Mutating a minibinder against the epsilon subunit of DNA polymerase III

The target was the epsilon subunit of DNA polymerase III.

Target sequence: MKEYVVVDLETTGLDPYKGCEIIEIGITEIKNEQIVKNYSRLIKPKGIISSFITELTHISNEMVENEEPLELVLPRFRKYIGDRTIIAHNAKFDLKFLNYYLRMLDLEPINNYICTVELLKKCKSYKGKNKKLETACAYYNIENINAHRADSDTLATAKLFLKIKDEY

Starting minibinder: NEKLEQMKRFYRDLQDLSADELEVLLDKAARKIKYKTKEYVDAIEAGKSKETQQRILDSVIDKKVMYALIDVQLQIKKAEDAEKELNQ

Modelled complex:
């Protein structure tokens, strides 16, 4: 209960069933209500990253050409998570990608998760205009360093979770 | 052209997403525009070459186009969801 892993993905598209791939995993660890780790890992896709996807994600073929492929990263990531709860802002998207590729590698799926969008729906004190991460962060005076990396988004999501986890 | 065809494929893929999924993408896209726009302003203030300034500006414009595509699909999805609730 007191240990969590916040995740955020950058992908080559929107649907893993259509061949879209994970190209970055951002991580923020929470232990005993403290953020204790924040980093990201680039992943070499099987396909070529289009210029359109590079503009959307800020991830180019050059950035990933010397990185490990998902088949090497994902087993270590799955072991790293262990039985800890995953947190994501709109967790359905991230879990769709993660569980698709976990299944393709015969690895145990992630079923223990918290979606901060769903928590905001339950949070009676939340009066933001919408449930976008930026809006929620502004409402709770959470500074995002304005980085566009996945590790920056997981840090903001972690701070949001810590603000709202006990509210109803 | 190639860029246009990639945008068409991206837009078709958006149609399979729920309104909640589109909201997350729109939020991510908005933040990427904000950060890239700051990069553009910083390049002007640092006196970077006109070529570098234009390249960064073109990227801002491309991100604004992506934002617009996501936003259009989100509004369509919201309208469809509202119509379904009225028609049960």

No experiment stands behind the structures or binding outcomes described here; all are computed predictions.

The first candidate, M7F+D27Q, was predicted to bind worse than the starting design. It put an aromatic ring in the binder's first helix and removed a negative charge from the second. Neither design could be placed reliably on the target, so contacts offered no explanation, and the start remained the running best.

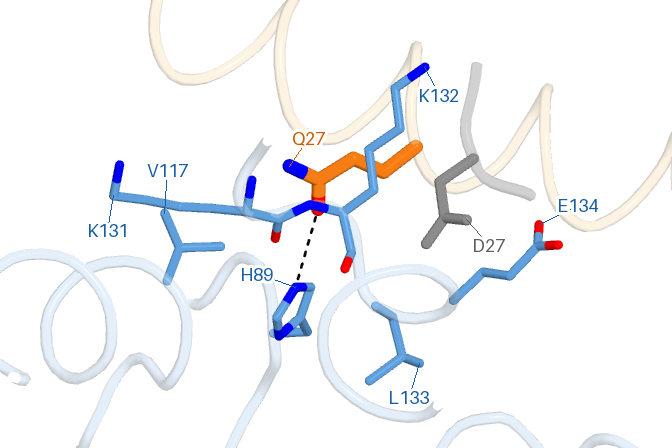
D27Q near target Lys132, Leu133 and Glu134, with the old side chain gray, the new one orange and target residues blue, as in all the close-ups. Here and below, any dashes link polar atoms that lie close in one sampled model; the text follows the consensus of the predictions, so the two can differ.

D13E+D27F+Y35R was a poorer predicted binder than the start. It lengthened an acid in the first helix, while in the second it traded an acid for a ring and a ring for a base. The binding position was again uncertain, so no single mutation could be blamed, and none was kept.

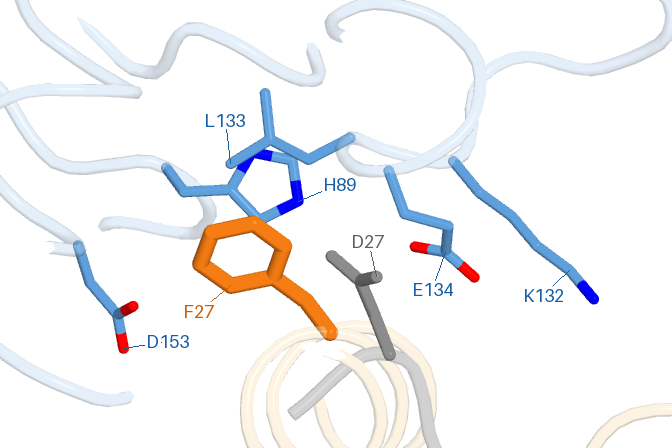
D27F with target His89, Lys132, Glu134 and Asp153.

D62G left predicted binding about the same. The new glycine, in the third helix, only grazed target Glu55, and the start offered no dependable contacts for comparison. The running best did not change.

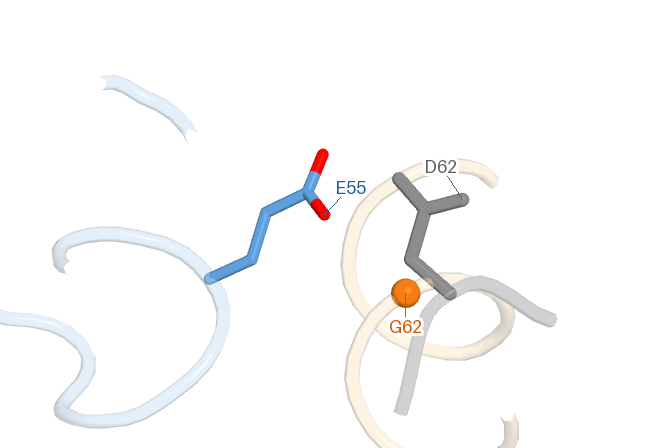
D62G beside target Glu55.

V24N+Y35F was predicted to stabilize the complex, and became the running best. Both positions lay in the second helix, and the binder now had a defined placement. Its Asn24 rested against target Asn90 and formed a hydrogen bond that a valine side chain cannot make. Its Phe35, a tyrosine stripped of the hydroxyl, lay against target Asn146, Ala147 and His148. Either mutation could have helped, since they were not tested separately.

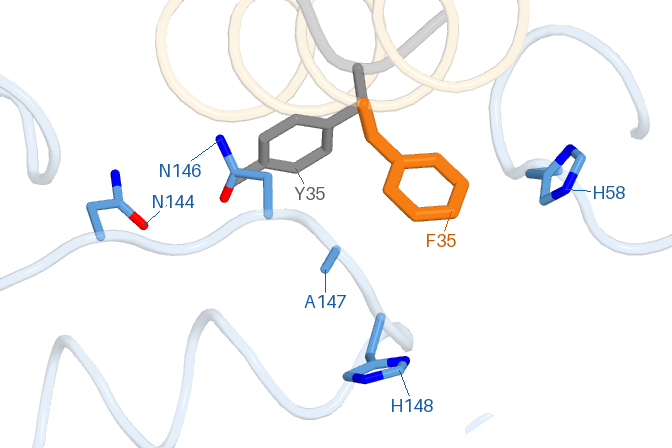
Y35F with target Asn146, Ala147 and His148.

With E23R, the design was predicted to bind worse. Binder Glu23, in the second helix, had made only glancing contact with target Lys132, yet with arginine the placement became uncertain. A positive charge was probably unwelcome beside a target loop carrying Lys131 and Lys132. Glu23 stayed.

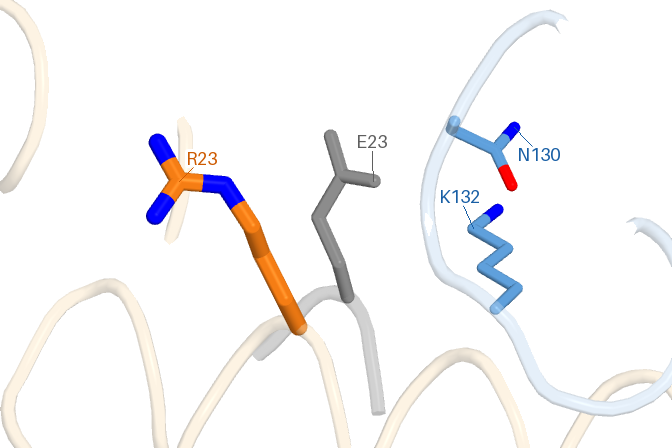
E23R with target Asn130 and Lys132.

The candidate K32R+V41N+K63R made no appreciable difference to predicted binding. In the second helix, Arg32 kept the lysine's salt bridge to target Glu10 and added a hydrogen bond to the backbone of target Leu56, while position 41 had no lasting contact either way. In the third helix, Arg63 kept the salt bridge to target Glu55 but exchanged a hydrogen bond with that residue's backbone for one with target His58. Elsewhere, contacts came and went, and the bond from binder Asn24 to target Asn90 was lost. The gains and losses may have cancelled, and the candidate was set aside.

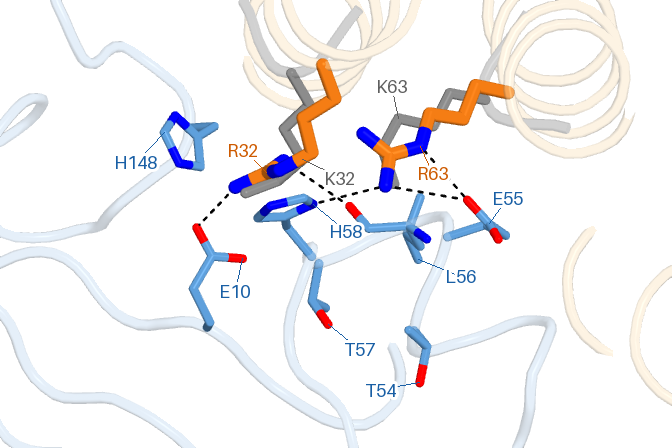
K32R and K63R with target Glu10, Glu55, Leu56 and His58.

K32S was predicted to destabilize the complex. Binder Lys32 had paired with target Glu10 and leaned on target Leu56, and with serine the binder no longer had a trustworthy placement. Serine is short and uncharged, so this position probably needed the reach and positive charge that lysine and arginine share. Lys32 was retained.

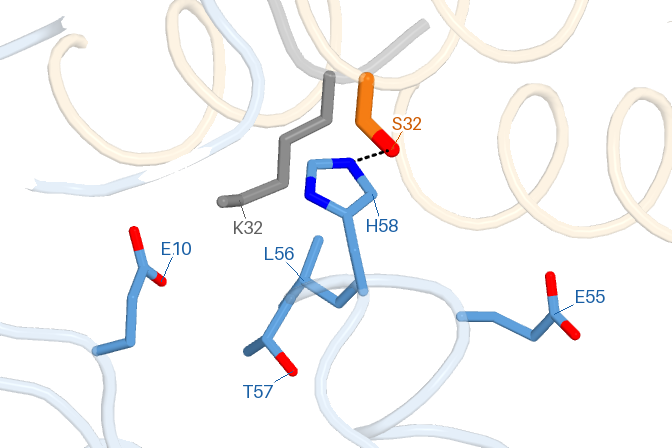
K32S with target Glu10, Leu56 and Thr57.

S18D+K48E+K63R gave a better predicted binder and took over as the running best. In the loop between the first two helices, Ser18 had held no stable contact, whereas Asp18 formed a salt bridge to target Lys92. Position 48, in another loop, stayed out of the interface. Arg63 kept the lysine's links to target Glu55 and added a hydrogen bond to target His58. The gain came even though binder Asp16 and Asp20 moved near target Asp15 and Glu118, respectively, and the Asn24 hydrogen bond and part of the Phe35 contact disappeared. The new salt bridge was a plausible cause, but this candidate alone could not establish that.

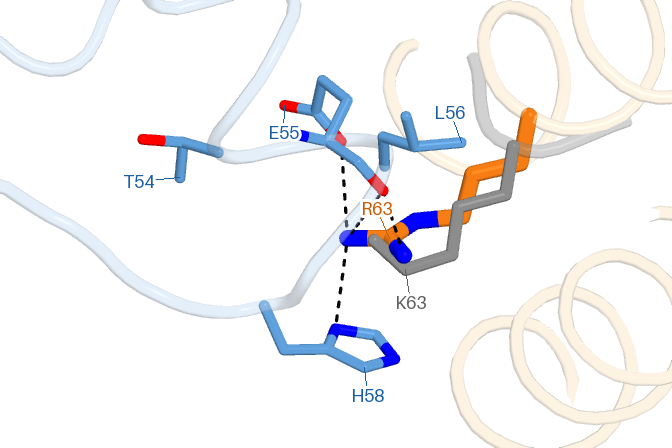
K63R with target Glu55 and His58.

The reversion R63K was predicted to bind better still, and was carried forward. Lys63 held both the salt bridge and the backbone hydrogen bond to target Glu55, and it lay against target His58 instead of hydrogen bonding to it. The contacts did not show why lysine was preferred here, but the result suggested that arginine had not driven the previous gain.

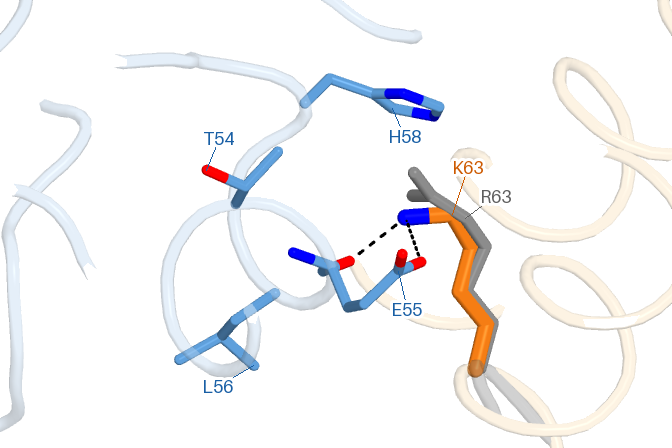
R63K with target Glu55 and His58.

K32R on its own left the predicted stability of the complex essentially unchanged. Arginine preserved the salt bridge to target Glu10 and gained a hydrogen bond to the backbone of target Leu56, but gave up the lysine's contact with target Thr57 and His58. The two bases seemed interchangeable, and the running best kept lysine.

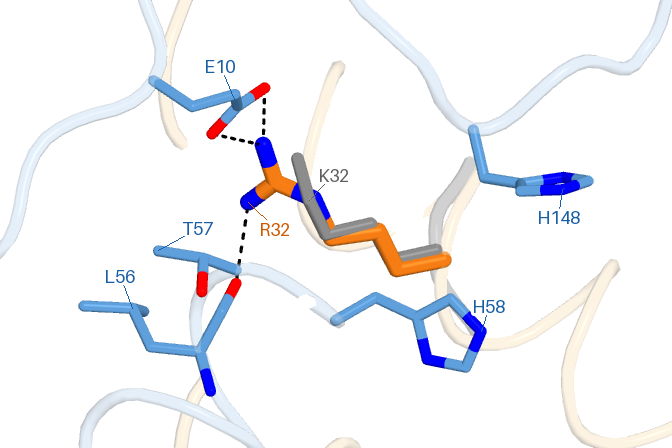
K32R with target Glu10, Leu56, Thr57 and His58.

S59E was predicted to destabilize the complex severely and was discarded. Binder Ser59, in the third helix, had hydrogen bonded to target Glu55, while Glu59 found no consistent partner. Replacing a small hydrogen bond donor with an acid probably introduced repulsion as well. The effects reached other parts of the interface: some new contacts appeared, but binder Asp20 lost touch with target Val117, and binder Glu23 with target Asn130 and Lys131.

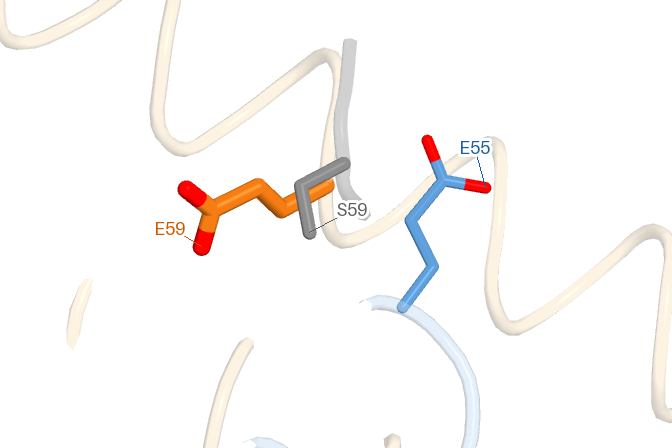
S59E beside target Glu55.

For L14G+K32R, the prediction was worse binding, so neither mutation was kept. Binder Leu14, in the first helix, had nestled against the target's own Leu14, which glycine hardly reached. Arg32 maintained the salt bridge to target Glu10, and binder Glu23 again lost its hold on target Asn130 and Lys131. Because K32R alone had been neutral in the same design, L14G was the likely cause, through lost hydrophobic contact or glycine's tendency to loosen a helix.

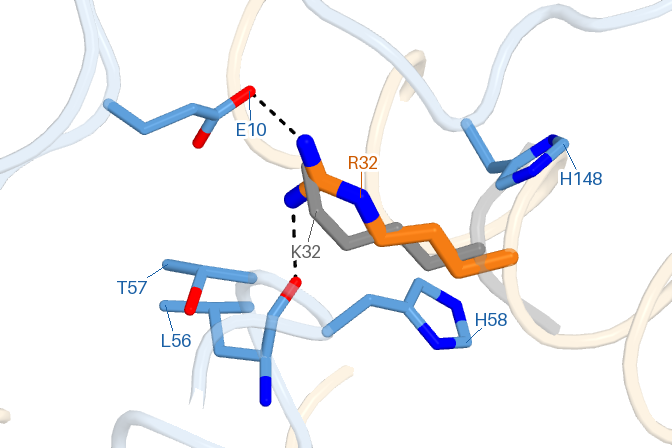
K32R among target Glu10, Leu56 and His58.

D18S made a far poorer predicted binder. Returning this loop position to serine removed the salt bridge to target Lys92, and binder Asp20 lost contact with target Val117. A few new contacts and relief from two close pairs of like charges did not compensate. This single mutation isolated the value of Asp18, which stayed, and supported the idea that it had driven the earlier gain.

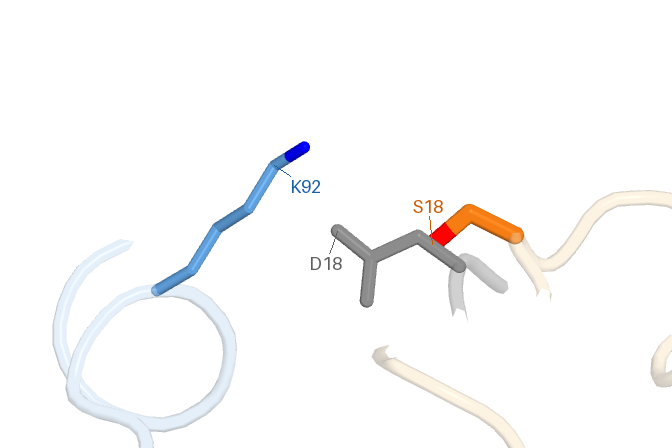
D18S beside target Lys92.

A30E+K32R+K63R was predicted to stabilize the complex and became the running best. In the second helix, Ala30 had lacked a partner, whereas Glu30 formed a salt bridge to target Lys132. Arg32 kept the pairing with target Glu10, which binder Lys28 now joined. Arg63 kept the salt bridge to target Glu55 and again traded the backbone hydrogen bond for one to target His58. Arginine had earlier been neutral at 32 and inferior to lysine at 63, making Glu30 the likeliest contributor, although it was never tested alone.

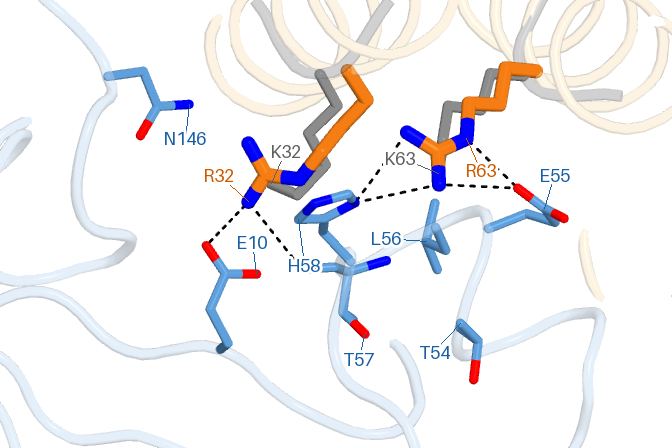
K32R and K63R with target Glu10, Glu55, Thr57 and His58.

D62G+I70V, both in the third helix, was predicted to bind worse and was not adopted. Binder Asp62 had sat close to the like-charged target Glu55, which glycine only brushed, and neither residue at position 70 engaged the target. Binder Glu21 gained a salt bridge to target Lys92, but binder Met66 lost contact with target Glu55. Any relief from repulsion may have been outweighed by a less stable helix, since glycine and valine both favor helices less than the residues they replaced. D62G alone had been neutral in the poorly placed starting design, so the blame could not be assigned.

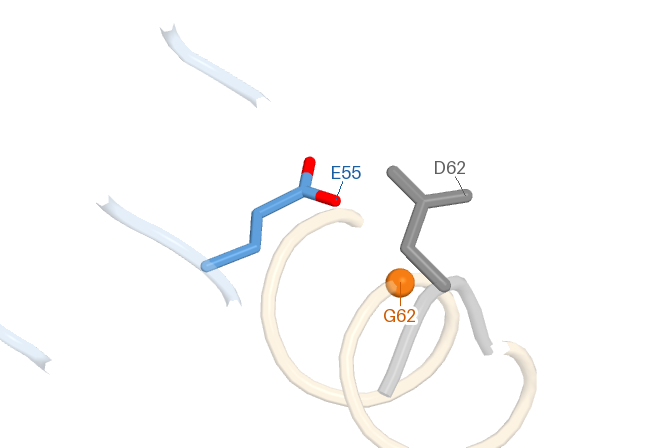
D62G next to target Glu55.

The overall best was therefore the design reached with A30E+K32R+K63R. It differed from the start by S18D+V24N+A30E+K32R+Y35F+K48E+K63R, was predicted to bind far better, and had a confidently modelled interface.

Final minibinder: NEKLEQMKRFYRDLQDLDADELENLLDKAERRIKFKTKEYVDAIEAGESKETQQRILDSVIDRKVMYALIDVQLQIKKAEDAEKELNQ

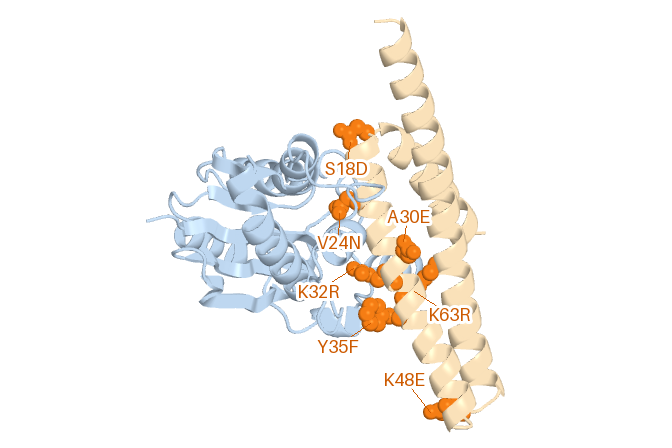
The whole final complex, with the target pale blue, the binder pale orange and side chains that differ from the start shown as orange spheres.

Taken together, the predictions favored a binder that matched the target's charges patch by patch. Acids suited the target's lysines, most clearly binder Asp18 opposite Lys92. Binder Glu23 and Glu30 lay by target Lys132, and binder Asp13 and Asp16 paired with target Lys18. The target's acids called for long bases: lysine or arginine at binder position 32 for Glu10, and at 63 for Glu55, with lysine ahead in the one direct comparison at 63. In the final model, binder Lys28 also paired with target Asp8 and Glu10, and binder Arg31 with target Asp153, though neither position was varied.

The favored design also had a small hydrogen bond donor, Ser59, facing target Glu55, and a hydrophobic surface in which binder Met7, Phe10, Leu14, Leu17 and Met66 together covered target Leu14, Phe52 and Leu56. Binder Asn24 still touched target Asn90, but Phe35 no longer had a clear contact. The predictions argued most strongly against losing the acid at 18 or placing one at 59, and also against a base at 23, a short neutral residue at 32 and glycine at 14.